The target was an SsgA family regulator of sporulation and cell division from Kitasatospora sp. MMS16-BH015, possibly a single domain of the protein. The site spanned several of its β-strands, their neighbouring loops and the helical region near its C-terminus.

Target sequence: MVGGEVGCRLYWLSVRMTMRLLVVETWHELEVECQYWPEDPYAVLLDFGTGRTEWILSREVLTAGLVGPAGEGDVHVEPADGGRVHVALGRGERVALLSLPADGLDRFLAETRELVPPGAEPGRIDWDLCIRELLSA

Starting design, a 69-residue minibinder: VLEILENLPVEVFAAIVEYDGYRIVLRAYRSGPDIFFELYLFDADGRILARRRYDRRGYRRFLFRLFRR

In silico complex, binder last:
Amino acid sequence: MVGGEVGCRLYWLSVRMTMRLLVVETWHELEVECQYWPEDPYAVLLDFGTGRTEWILSREVLTAGLVGPAGEGDVHVEPADGGRVHVALGRGERVALLSLPADGLDRFLAETRELVPPGAEPGRIDWDLCIRELLSA
Amino acid sequence: VLEILENLPVEVFAAIVEYDGYRIVLRAYRSGPDIFFELYLFDADGRILARRRYDRRGYRRFLFRLFRR
């Protein structure tokens, strides 16, 4: 991916992506808005519909999941057949499975890296203020 | 169709940051249609110094105050 555009003043990213959700052995297509906000530099937001459902996933886990199994908490991500990536949400018998295009996810994540490079996330946050706010009761 | 996603009471995001001898831990979890954010502050010895719980709007306001341009 070659750099961002000159004069681009985006403070966040949003890309619409067609995903599939497994429901009772059948895949159902969903339109999902994938968002990245530099003020929350570790997270990717999946918006499944205005005012409905939002999921917040680790950028690092999604990135790792493009090349092999990766997970954190109740989220698991791994490559799948047909140029897909599978995202499992939940544990035990209560798991939702999403399938999304690997090339679309890879492109989106590359765009997030243009806004906040991996490893630069700590520099986006005033941690001294964060600590002071958390300590003030 | 989205009811499956709305009814998973699971941890959807976690982050750990080490800074100046502190550890800051973020947990984001879903409970029904709502997402909640818990921030924990630990000292160098692993003692909890603070815990805050936010809804989505409160969390966004908190992040905006902390964001460096």

All structures and binding effects were computed rather than measured. Each trial changed the baseline, the best design up to that point, and was compared with it. Substitutions always refer to the binder.

## Trial 1: L8→K + E11→A

Introducing L8→K + E11→A decreased predicted affinity. Binder L8, in the loop after the first helix, had packed against target W55, L89, R94 and A96. Lysine reached V95 and hydrogen-bonded to the R94 backbone, but left W55 and L89, a hydrophobic surface probably better suited to leucine. In the first strand, A11 lost the backbone hydrogen bonds E11 had made with target D74. Either loss could have mattered.

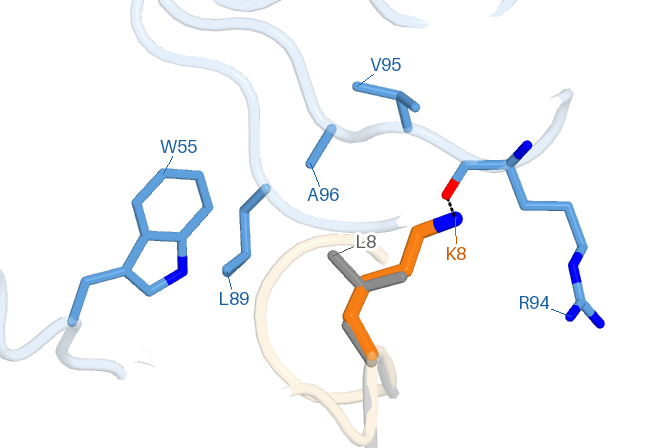
L8→K near target W55, L89 and R94, with the old side chain gray, the new one orange and target residues blue. Each close-up shows one of several predicted models, with close polar atoms joined by dashes; the text counts only contacts that most of the models share.

## Trial 2: N7→R + E11→F

As a result of N7→R + E11→F, predicted affinity was lost relative to the baseline. Binder N7, a loop residue, had made a backbone hydrogen bond to target R94, whereas arginine found no stable partner, perhaps because the two like charges repelled. F11 kept the bonds to target D74 and added packing on G73, so that backbone pairing did not require glutamate.

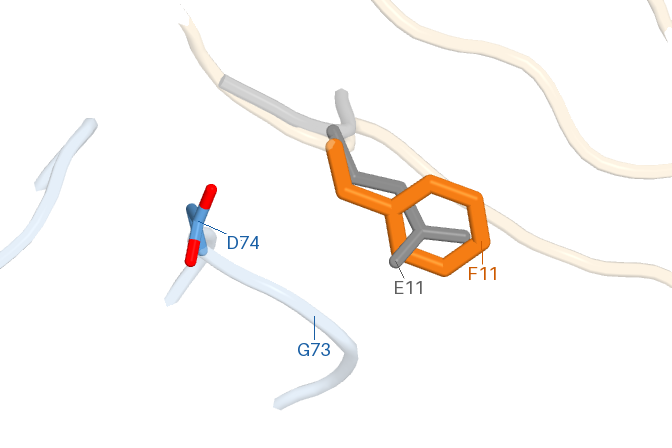
E11→F beside target G73 and D74.

## Trial 3: R52→H + Y59→E

The binder carrying R52→H + Y59→E underperformed the baseline in predicted binding. In the fourth strand, histidine kept the contact with target L134 and added A137. Y59, in the second helix, had only grazed target D40, and glutamate made no lasting contact near that acidic loop. The helix gained backbone hydrogen bonds to D40 but lost contacts with target I125, C130 and E133, suggesting an unfavourable shift.

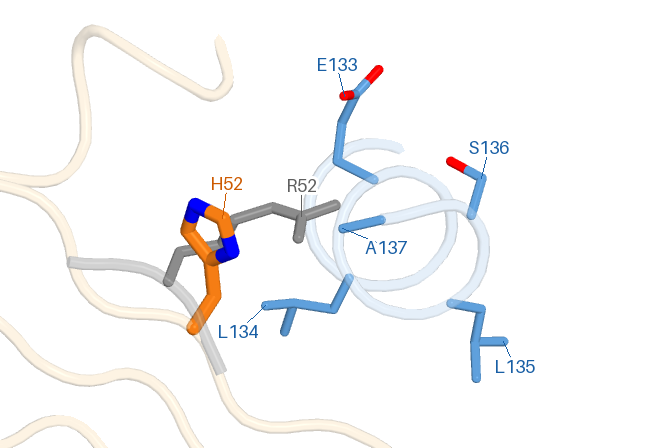
R52→H near target L134 and A137.

## Trial 4: Y59→F + L66→R

Adding Y59→F + L66→R was expected to make binding much weaker. F59 remained as peripheral as the tyrosine. Binder L66, late in the second helix, had packed against target I125, L129 and C130 and paired its backbone with D126. Arginine kept only L129, and binder R68 lost its packing on target R124 and I125. A charge in this hydrophobic patch was the likelier cause.

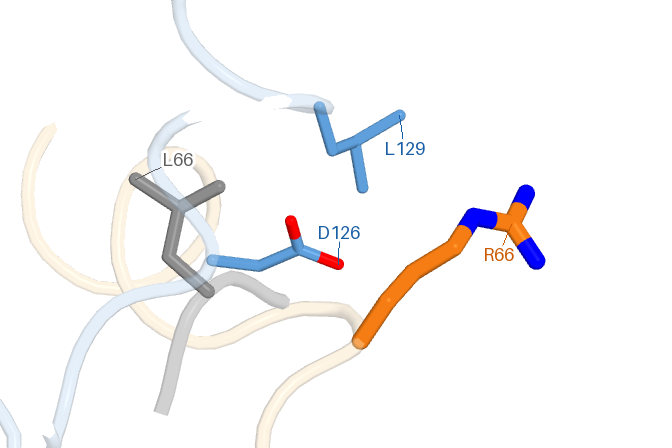
L66→R near target D126 and L129, with the old binder laid onto the new pose.

## Trial 5: R65→G + F67→L

Introduced into the binder, R65→G + F67→L gave a severely compromised predicted affinity. Glycine removed the salt bridge from binder R65 to target E133 and may also have loosened the second helix. In the tail, F67 had rested on target P38, E39 and R124, while the smaller leucine reached only E39. Binder R68 also lost its salt bridge to target D126.

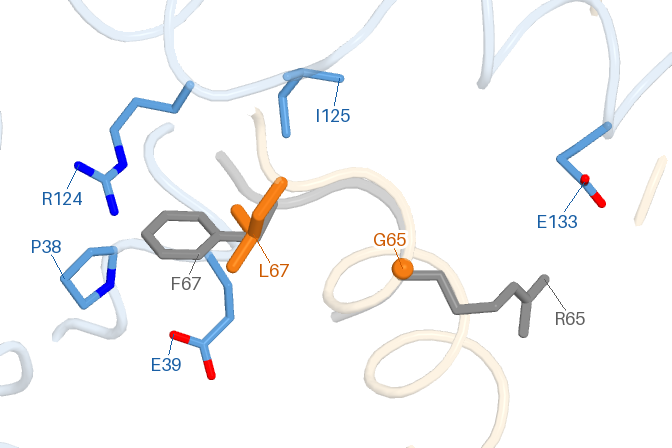
R65→G + F67→L near target P38, E39, R124 and E133.

## Trial 6: Y19→F + R56→E

Introducing Y19→F + R56→E sharply decreased predicted affinity. Binder Y19, in the first strand, had packed on target W127, D128 and I131 and hydrogen-bonded to D128. Phenylalanine kept the packing but, lacking the hydroxyl, lost the bond. In the second helix, E56 replaced a salt bridge to target E54 with two negative charges close together. Both changes plausibly contributed.

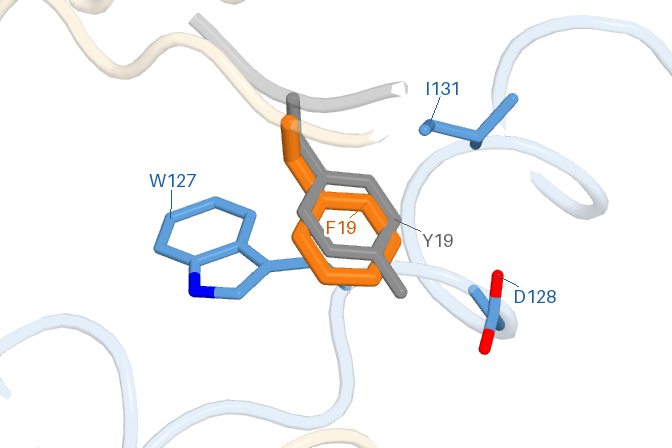
Y19→F against target W127, D128 and I131.

## Trial 7: A15→K

As a result of A15→K, predicted affinity was gained. Binder A15, in the first strand, had made no consistent contact, whereas lysine packed on target Y42. Its long aliphatic stem probably suited the aromatic ring, and some later models also showed a salt bridge to target E60. This design became the baseline.

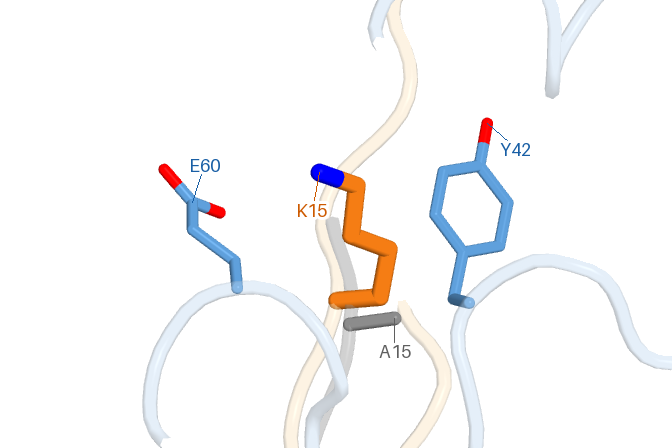
A15→K near target Y42 and E60.

## Trial 8: L2→V

The binder carrying L2→V roughly matched the baseline in predicted binding. L2, in the first helix, had packed on target L30 and F48, and the shorter valine touched T53 instead. Binder I4 gained target V23, while binder L5 lost a backbone hydrogen bond to target W55. The helix seemed able to trade contacts at little cost, and the substitution was not kept.

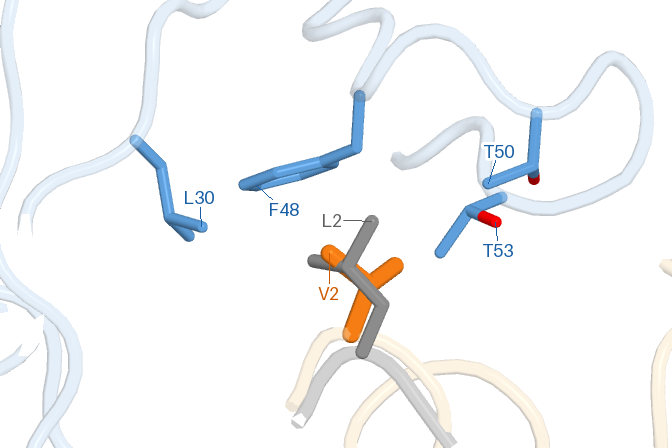
L2→V near target L30, F48 and T53.

## Trial 9: L66→F

Adding L66→F was expected to make binding weaker. Phenylalanine preserved the backbone pairing with target D126 and the packing on L129 and C130, but exchanged I125 for E133. Since arginine had also lost I125, this spot appeared to need leucine's size and shape as well as its hydrophobicity.

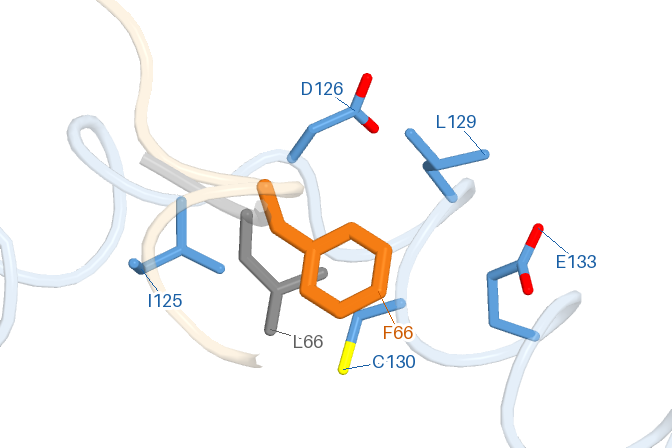
L66→F among target I125, L129, C130 and E133.

## Trial 10: L2→D + L41→F

Introduced into the binder, L2→D + L41→F left predicted affinity badly compromised. The complex could not be modelled reliably, so the new contacts were unknown. Aspartate may have been unwelcome where binder L2 had met hydrophobic target L30 and F48. Phenylalanine may have been too bulky where L41, in the third strand, had fitted against target I131, L134 and L135.

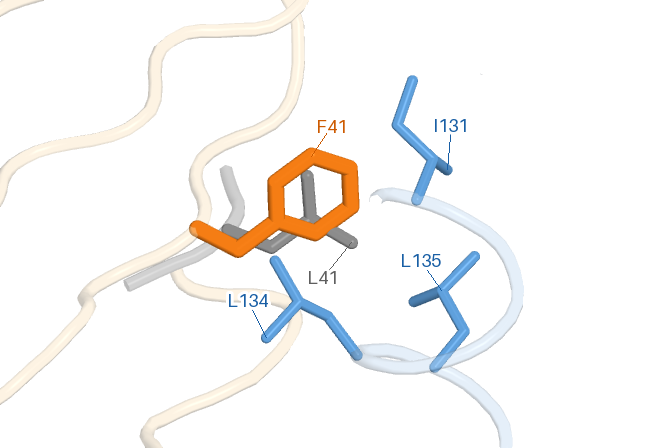
L41→F with target I131, L134 and L135.

## Trial 11: Y19→N + F62→Y

Introducing Y19→N + F62→Y greatly decreased predicted affinity. Asparagine still hydrogen-bonded to target D128 and touched W127 and I131, but no longer packed on D128. Binder F62, in the second helix, had covered target C130, E133 and L134, and tyrosine retained only C130. Losing the ring at 19 or adding a hydroxyl at 62 could each have spoiled the fit to the target helix.

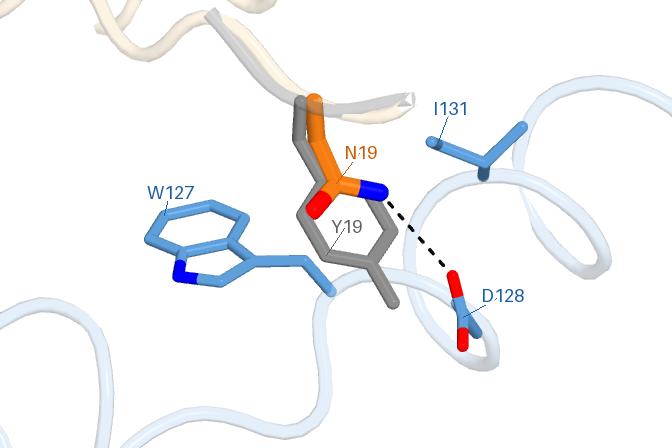
Y19→N beside target W127, D128 and I131.

## Trial 12: P33→D + F67→H

As a result of P33→D + F67→H, predicted affinity was neither clearly gained nor lost. Binder P33, in a loop, had hardly reached target R52, whereas aspartate packed on it and formed a salt bridge. H67 kept target E39 but lost P38 and R124. A gain may have offset a loss, though neither substitution was tested alone, and the baseline stood.

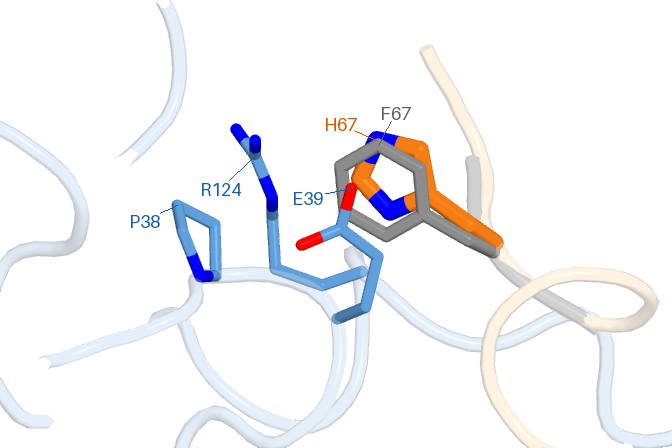
F67→H near target P38, E39 and R124.

## Trial 13: F67→I + R69→K

The binder carrying F67→I + R69→K fell short of the baseline in predicted binding. Like leucine and histidine, isoleucine at 67 touched only target E39, suggesting that the larger ring was needed to span P38 and R124 too. The terminal R69 had merely brushed target R124 and lysine made no regular contact, so position 67 seemed the more likely source.

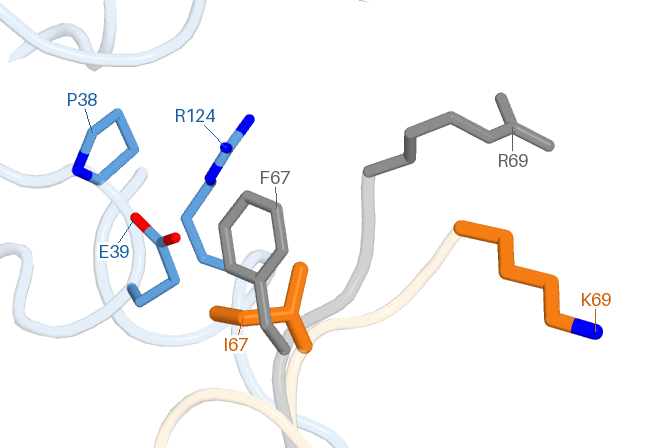
F67→I + R69→K near target P38, E39 and R124.

## Trial 14: I4→M + I24→Y

Adding I4→M + I24→Y was expected to weaken binding considerably. In the first helix, methionine packed on target A96, where I4 had only skimmed L21 and V95. In the second strand, I24 had sat on target W127 and I131, and tyrosine kept W127 but swapped I131 for C130 and L134. Its bulk may have disturbed this closely packed surface. Binder L5 and R30 also lost contacts with target W55.

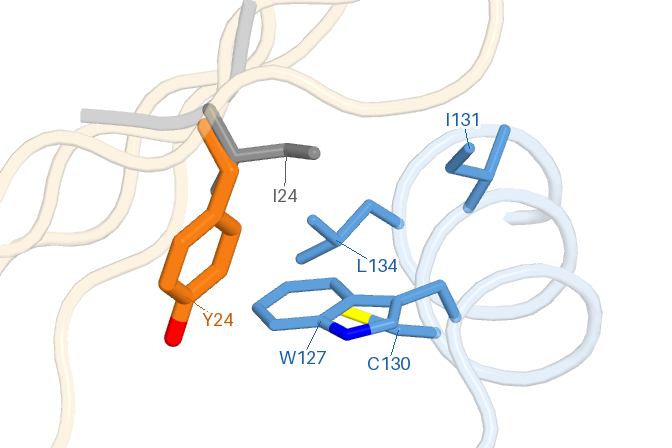
I24→Y against target W127, C130, I131 and L134.

## Trial 15: F64→R + R65→K

Introduced into the binder, F64→R + R65→K gave an improved predicted affinity. In the second helix, F64 had scarcely met target E39, while arginine packed on it, placing a positive charge by an acidic loop. K65 kept the salt bridge to target E133 and added packing on L129 and E133. Their separate contributions were unknown, and both entered the baseline.

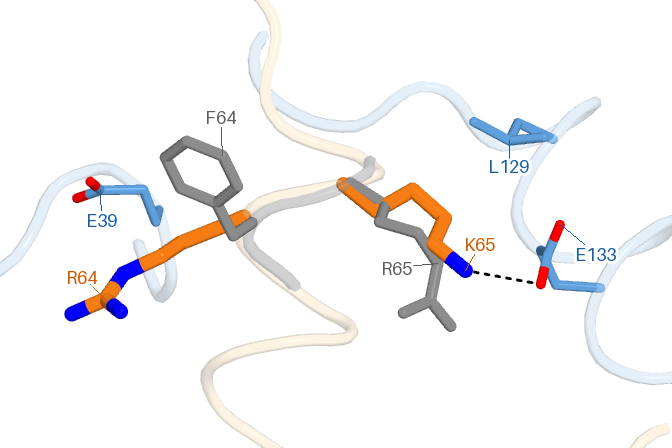
F64→R + R65→K near target E39, L129 and E133.

## Trial 16: P9→N + R56→L

Introducing P9→N + R56→L increased predicted affinity. Position 9, in the first strand, stayed marginal, grazing target D74 instead of R94. Leucine at 56 gave up the salt bridge to target E54 but packed on both E54 and I56, so a positive charge was not essential there. Binder F13 also moved from target Y42 toward I56 and E72. Extra packing or a resettled strand could have explained the gain, and both substitutions were carried forward.

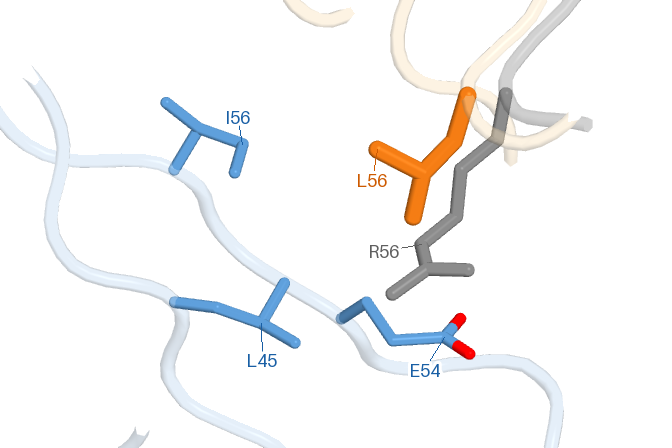
R56→L beside target L45, E54 and I56.

## Trial 17: Y19→L + L49→A

As a result of Y19→L + L49→A, much predicted affinity was lost. Leucine at 19 kept only target W127, giving up I131 and the hydrogen bond to D128. In the fourth strand, alanine was almost out of reach of target L135, on which L49 had packed. Both substitutions thinned the cover over the target's C-terminal helix, the probable reason for the drop.

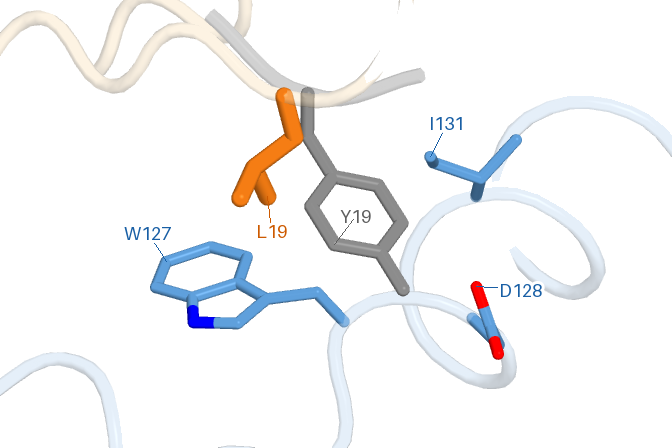
Y19→L near target W127, D128 and I131.

## The final design

The best design came from trial 16 and carried P9→N + A15→K + R56→L + F64→R + R65→K. Its interface was modelled with confidence, and it was predicted to bind far better than the starting design.

Final sequence: VLEILENLNVEVFAKIVEYDGYRIVLRAYRSGPDIFFELYLFDADGRILARRRYDLRGYRRFLRKLFRR

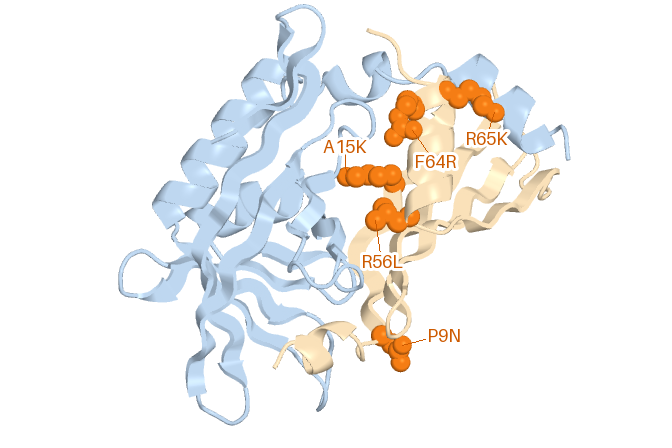
The final complex, with the target pale blue, the binder pale orange and side chains that differ from the start as orange spheres.

## What the target wanted

The predictions favoured close hydrophobic cover of target I125, W127, C130, I131, L134 and L135, supplied by binder Y19, I24, L41, L49, F62 and L66. Tyrosine at 19 offered both a ring and a hydrogen bond to target D128, and every design replacing it fared much worse, though always with a second substitution. Leucine was preferred at 66, and only phenylalanine at 67 spanned target P38, E39 and R124.

On the target's strands, the models favoured aliphatic binder L5, L8 and V10 around target W55, backbone pairing from binder 11 to target D74, and binder F13 and L56 on target I56. At the margins, they favoured long basic side chains: binder K15 by target Y42 and E60, R64 by E39, K65 by E133, and R68 by D126.

The predictions argued against charges at the hydrophobic binder positions 2, 8 and 66, an acid at 56 facing target E54, bulkier rings at 24, 41, 62 and 66, and trimming 49 or 65. Most of these cautions rested on paired substitutions, and only L66→F was shown to be unfavourable on its own.